The starting design is a 90-residue helical minibinder that lays its first and third helices against an EVE domain-containing protein from a Nitrososphaeria archaeon. All structures and binding effects here come from computer prediction, not from laboratory measurement.

Target: MQLGEDVYWILVVKDHRTTTKQLIPAINILNNRVKYGFWSINSKNPYRRKISPRDLGIFLATGRDSRVFAGECTITSEPVPLDLAHKKLLEGYPSTLSDYYFTIDGKLWEKPKEAEKVAAQLSFIKNKQRWYAYFQGTLKPISQTDYEIIKNY

Starting design: MDISDRLIGLLAWFEELEDEVQDKIEKNDIEELKKLEILLKTLKIVAENFIHYVSAQPPDPEQEQLIIGAKARIEEVKFYIKEIENIVNQ

On the binder's first helix, Ile8, Leu11 and Ala12 pack against the target's stretch from Arg130 to Gln136, while a row of acidic side chains pairs with the target's Lys14, Arg64 and Arg67. The third helix reaches the target's Pro46, Tyr47, Thr96, Lys126 and Lys140. Each trial is compared with the parent, the best design so far.

Were the binder to carry L11S/A12E/E76L, how would it fare against the parent?

Prediction: Likely worse. Leu11 packs on the target's Ala133 and Gln136, which the small serine hardly reaches. Glu12 trades alanine's packing for a salt bridge to the target's Arg130 and a hydrogen bond to its Tyr132, and Leu76 settles on its Leu97. However, the binder shifts, and its Glu15 and Glu18 lose salt bridges to the target's Arg67 and Lys14, respectively. The new contacts apparently do not repay these losses.

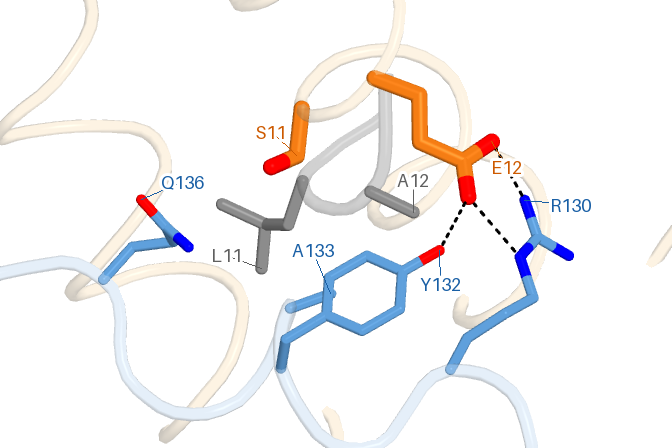
A12E and L11S beside the target's Arg130, Tyr132, Ala133 and Gln136, with old side chains gray, new ones orange and target residues blue. Dashes in these pictures mark polar contacts in a single prediction; the description keeps to bonds found in a majority of the models.

What happens to binding with D19F?

Prediction: It increases greatly. On the first helix, Asp19 forms a salt bridge with the target's Arg67, whereas phenylalanine packs against that residue, Gly63 and Arg64. Arginine has a hydrocarbon stem and a flat charged tip, and glycine leaves backbone exposed, so a ring probably covers this patch better than a short acid does. This variant becomes the parent.

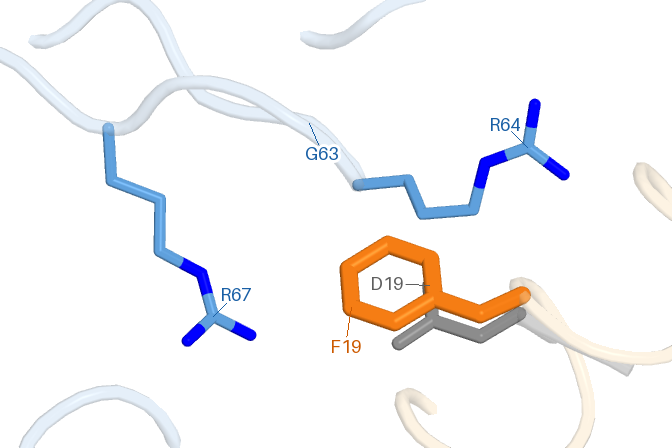
D19F with the target's Gly63, Arg64 and Arg67.

Would E15D/I68E/E83S tighten or loosen the grip on the target?

Prediction: Loosen it sharply, leaving no reliable binding arrangement. In the parent, Glu15 engages the target's Arg67, Tyr132 and Gln136, Ile68 rests on its Pro46 and Tyr47, and Glu83 hardly participates. Placing a charge against those two rings could be costly, but the three substitutions cannot be separated here.

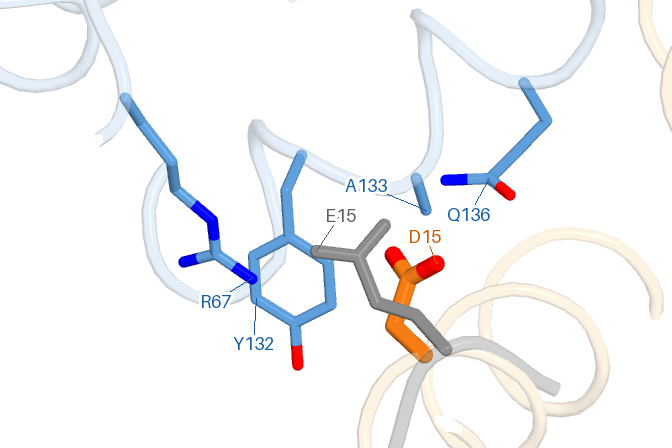
E15D laid onto the parent's pose, with the target's Arg67, Tyr132, Ala133 and Gln136.

How does the Q22L/F79E variant bind compared with the parent?

Prediction: About as well. Leu22 packs on the target's Arg17, replacing glutamine's backbone hydrogen bond, and the binder's Glu83 gains a salt bridge to that arginine. Glu79 gives up phenylalanine's packing on the target's Thr96, and contacts with its Lys21 also disappear. Gains and losses may cancel, and the parent stays.

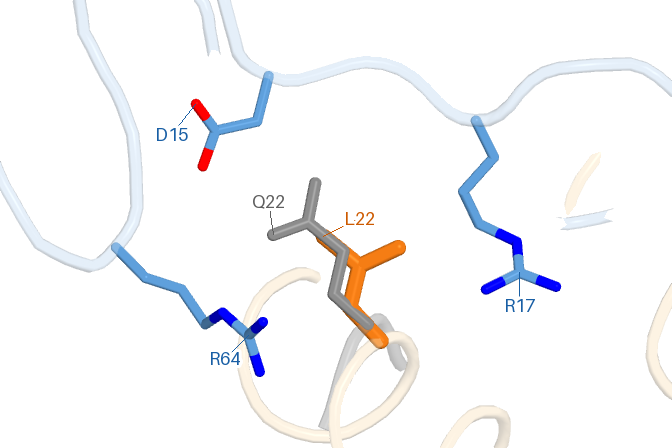
Q22L with the target's Asp15, Arg17 and Arg64.

Does I8V/F79E outperform the parent at binding?

Prediction: Yes, it does. The shorter Val8 lets go of the target's Ala133 but keeps Asn127, Arg130 and Tyr134. Glu79 packs on the target's Leu97 instead of Thr96, and the binder's Leu66 now reaches the target's Tyr134. A smaller residue at position 8 may let the helices settle differently, though neither substitution is tried alone. Both carry forward.

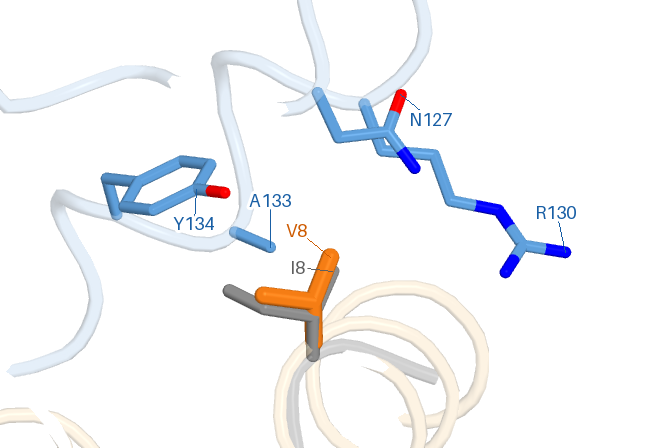
I8V with the target's Asn127, Arg130, Ala133 and Tyr134.

How would a binder carrying Q22S/I25E/E62D fare against this parent?

Prediction: Likely worse. Ser22 still hydrogen-bonds to the target's Arg17, and Glu25 packs there as isoleucine does. The clearest loss is on the third helix, where Glu62 packs and forms a salt bridge with the target's Lys126, while Asp62 holds no lasting contact. Its shorter reach may contribute to the decline.

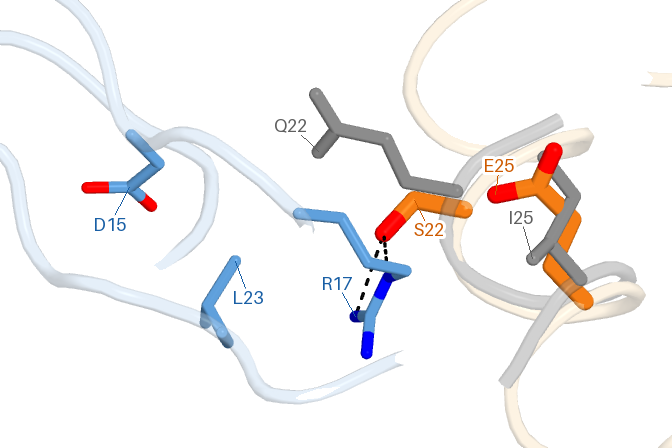
Q22S and I25E with the target's Asp15, Arg17 and Leu23.

What does D23Y/Q65E/E75W do to binding?

Prediction: Binding decreases. Tyr23 replaces a salt bridge to the target's Arg64 with packing, Glu65 turns a hydrogen bond to its Lys140 into a salt bridge, and Trp75 spreads over its Asn42, Lys44 and Leu97. Meanwhile, the binder's Phe19 slips off the target's Arg67, and its Glu15 loses the hydrogen bond to Gln136. The added bulk may disturb the seating of the first helix.

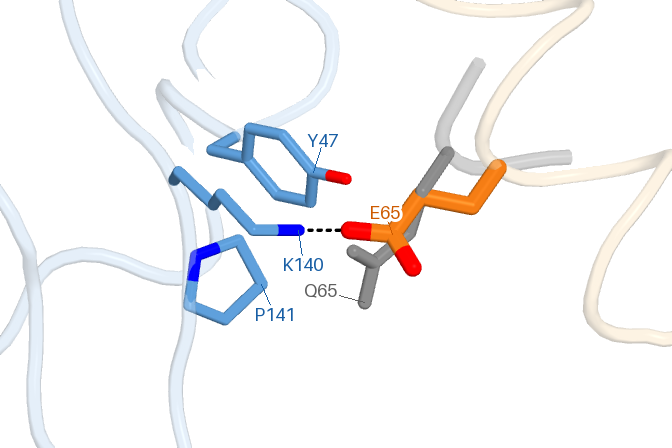
Q65E with the target's Tyr47, Lys140 and Pro141.

Would E15D alone tighten or loosen the grip?

Prediction: Neither, likely. Aspartate preserves glutamate's salt bridge to the target's Arg67, packing on Tyr132 and hydrogen bond to Gln136. Either acid seems to serve, which suggests that the earlier collapse with E15D/I68E/E83S involves the other substitutions, although the parent differs. Glu15 stays.

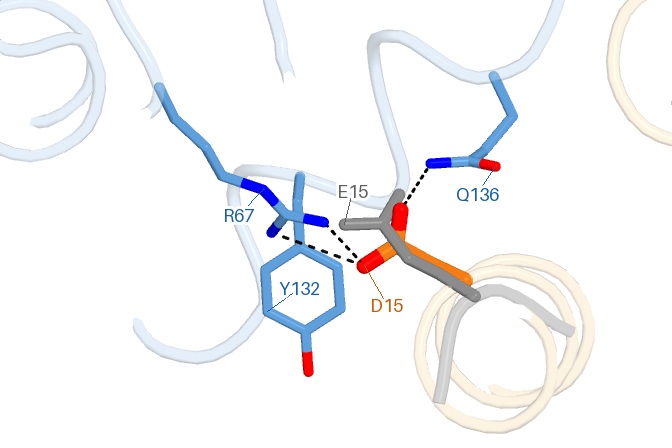
E15D with the target's Arg67, Tyr132 and Gln136.

How does the E75D variant bind relative to the parent?

Prediction: Much as the parent does. Glu75, on the third helix, only grazes the target's Leu97, while aspartate forms a salt bridge with its Lys44. Such a pair may bring little net gain because both charges also interact well with water.

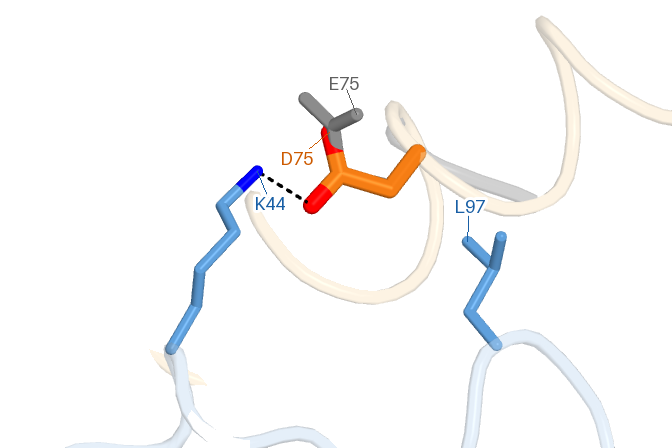
E75D with the target's Lys44 and Leu97.

Does E76D outperform the parent?

Prediction: No, they perform alike. Glu76 pairs with the target's Lys14 and packs on its Thr96. Aspartate loses the pairing and scarcely meets the threonine, but the binder's Glu15 picks up the lysine, perhaps compensating.

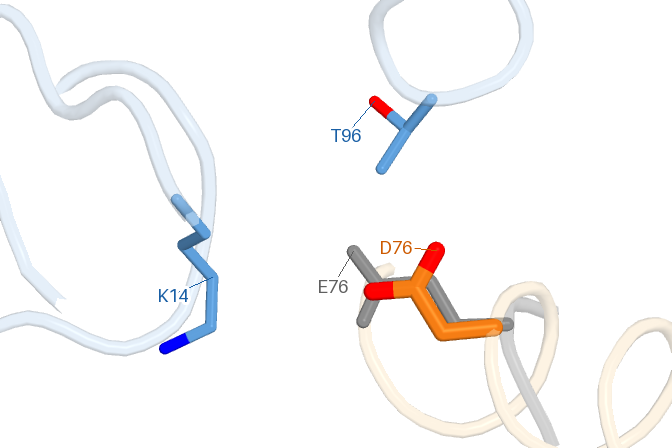
E76D with the target's Lys14 and Thr96.

Were the binder to carry E75G, how would it fare?

Prediction: Likely on par with the parent. Glycine, like glutamate, merely brushes the target's Leu97, so removing the side chain appears to sacrifice little. The parent is again unchanged.

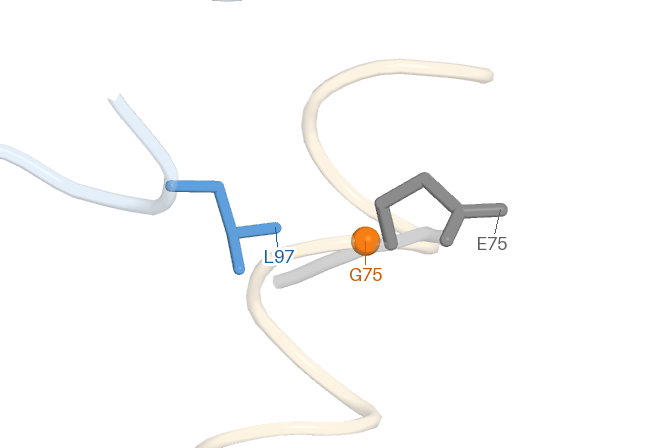
E75G with the target's Leu97.

What happens to binding when L11N/Q22L/E75M is introduced?

Prediction: It increases. Asn11 retains leucine's packing on the target's Ala133 and Gln136. Leu22 exchanges a backbone hydrogen bond for packing on the target's Arg17 and Leu23, and the binder's Glu83 again pairs with that arginine. Flexible Met75 lies against the target's Asn42 and Leu97. Added nonpolar contact is a plausible explanation, but no single substitution can take the credit, especially as Q22L earlier appears in a neutral pair. All three enter the parent.

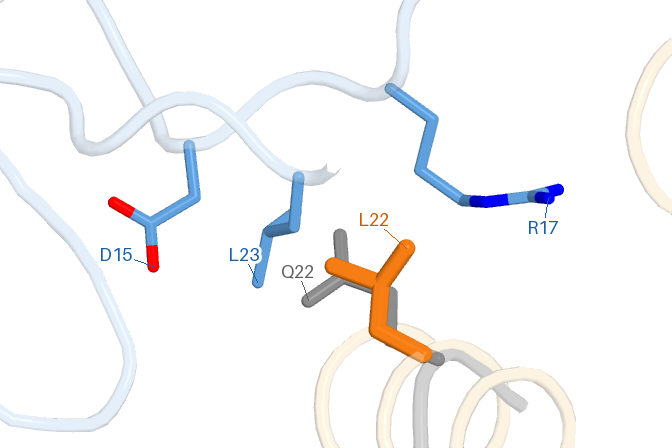
Q22L with the target's Asp15, Arg17 and Leu23.

Would G9D/W13R/N86E tighten or loosen the grip?

Prediction: Probably neither. Asp9 forms a salt bridge with the target's Arg130, which glycine only skims. Arg13 and Glu86 replace residues with no lasting target contact and just graze the target's Arg130 and Lys21, respectively. These positions seem peripheral.

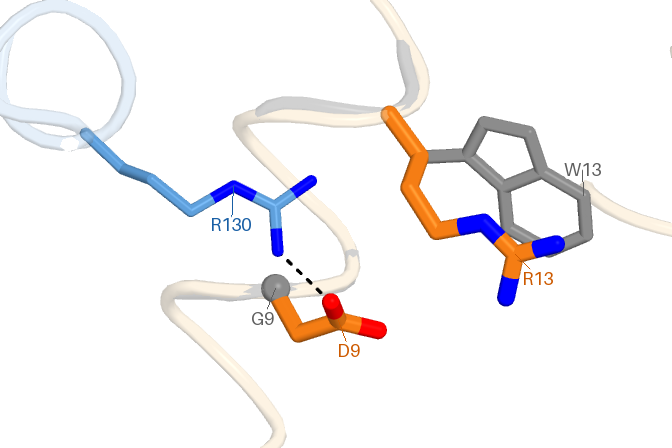
G9D and W13R with the target's Arg130.

How does G9D by itself bind compared with the parent?

Prediction: About the same. The salt bridge to the target's Arg130 forms again without evident benefit, so the two accompanying substitutions were probably not masking a gain. Gly9 remains.

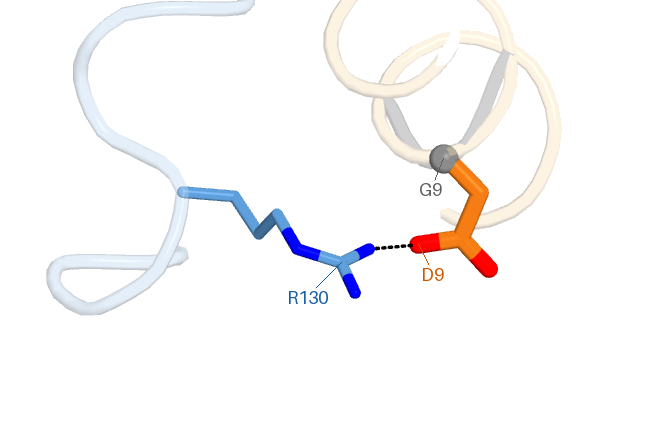
G9D with the target's Arg130.

Does E18K/F19E/E83D outperform the parent?

Prediction: No, it underperforms badly, and no dependable placement on the target emerges. Lys18 puts a positive charge where glutamate pairs with the target's Lys14. Glu19 removes the ring covering its Gly63, Arg64 and Arg67, and Asp83 shortens the acid that reaches its Arg17. Repulsion and lost packing could both contribute.

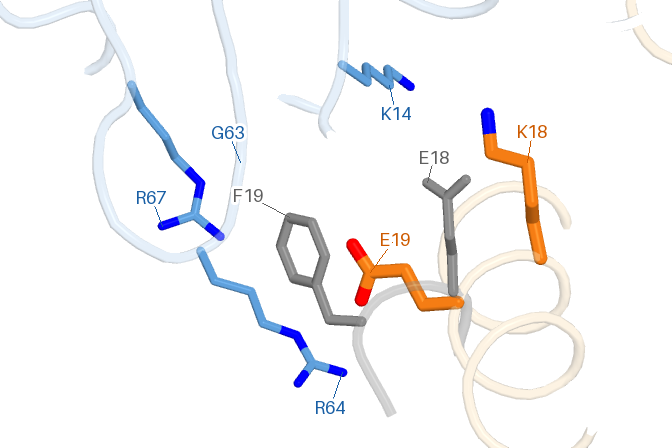
F19E and E18K with the target's Lys14, Gly63, Arg64 and Arg67.

How would a binder with G9Q/E26W/Q65L fare against the parent?

Prediction: Likely worse. Gln9 remains marginal beside the target's Arg130. Trp26 adds packing on the target's Gln22, but the binder's Leu22 loses its contact with the target's Arg17. Leu65 cannot make glutamine's hydrogen bond to the target's Lys140 and largely loses the packing on Pro141. Either disruption might explain the decline.

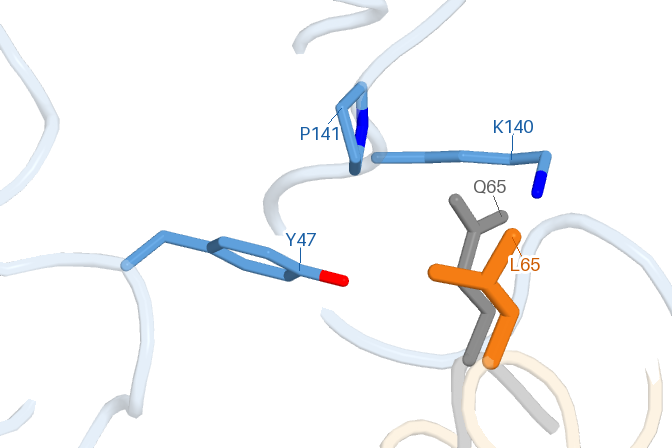
Q65L with the target's Tyr47, Lys140 and Pro141.

The best design overall carries I8V/L11N/D19F/Q22L/E75M/F79E. It has a confidently modelled interface and is predicted to bind far better than the starting design.

Final design: MDISDRLVGLNAWFEELEFEVLDKIEKNDIEELKKLEILLKTLKIVAENFIHYVSAQPPDPEQEQLIIGAKARIMEVKEYIKEIENIVNQ

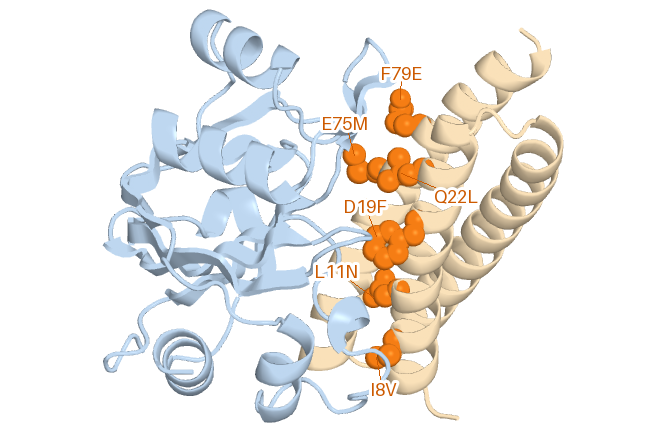
The final complex, with the target pale blue, the binder pale orange and side chains that differ from the start as orange spheres.

What does this target want from a binder?

Most clearly, the predictions favor an aromatic ring at binder position 19, against the target's Gly63, Arg64 and Arg67. Around it, the favored design keeps acids at 15, 18 and 83, facing the target's Arg67, Lys14 and Arg17, with either acid tolerated at 15. It also retains Ile68 on the target's Pro46 and Tyr47, and Gln65 at its Lys140. With evidence only from combined substitutions, the predictions favor valine at 8, asparagine at 11 and glutamate at 79, along with nonpolar leucine at 22 and methionine at 75.

Extra salt bridges from positions 9 and 75 bring no predicted gain. The changes to avoid most, though each is tried only in combination, are reversing the charge at 18, removing the ring at 19 and putting an acid at 68.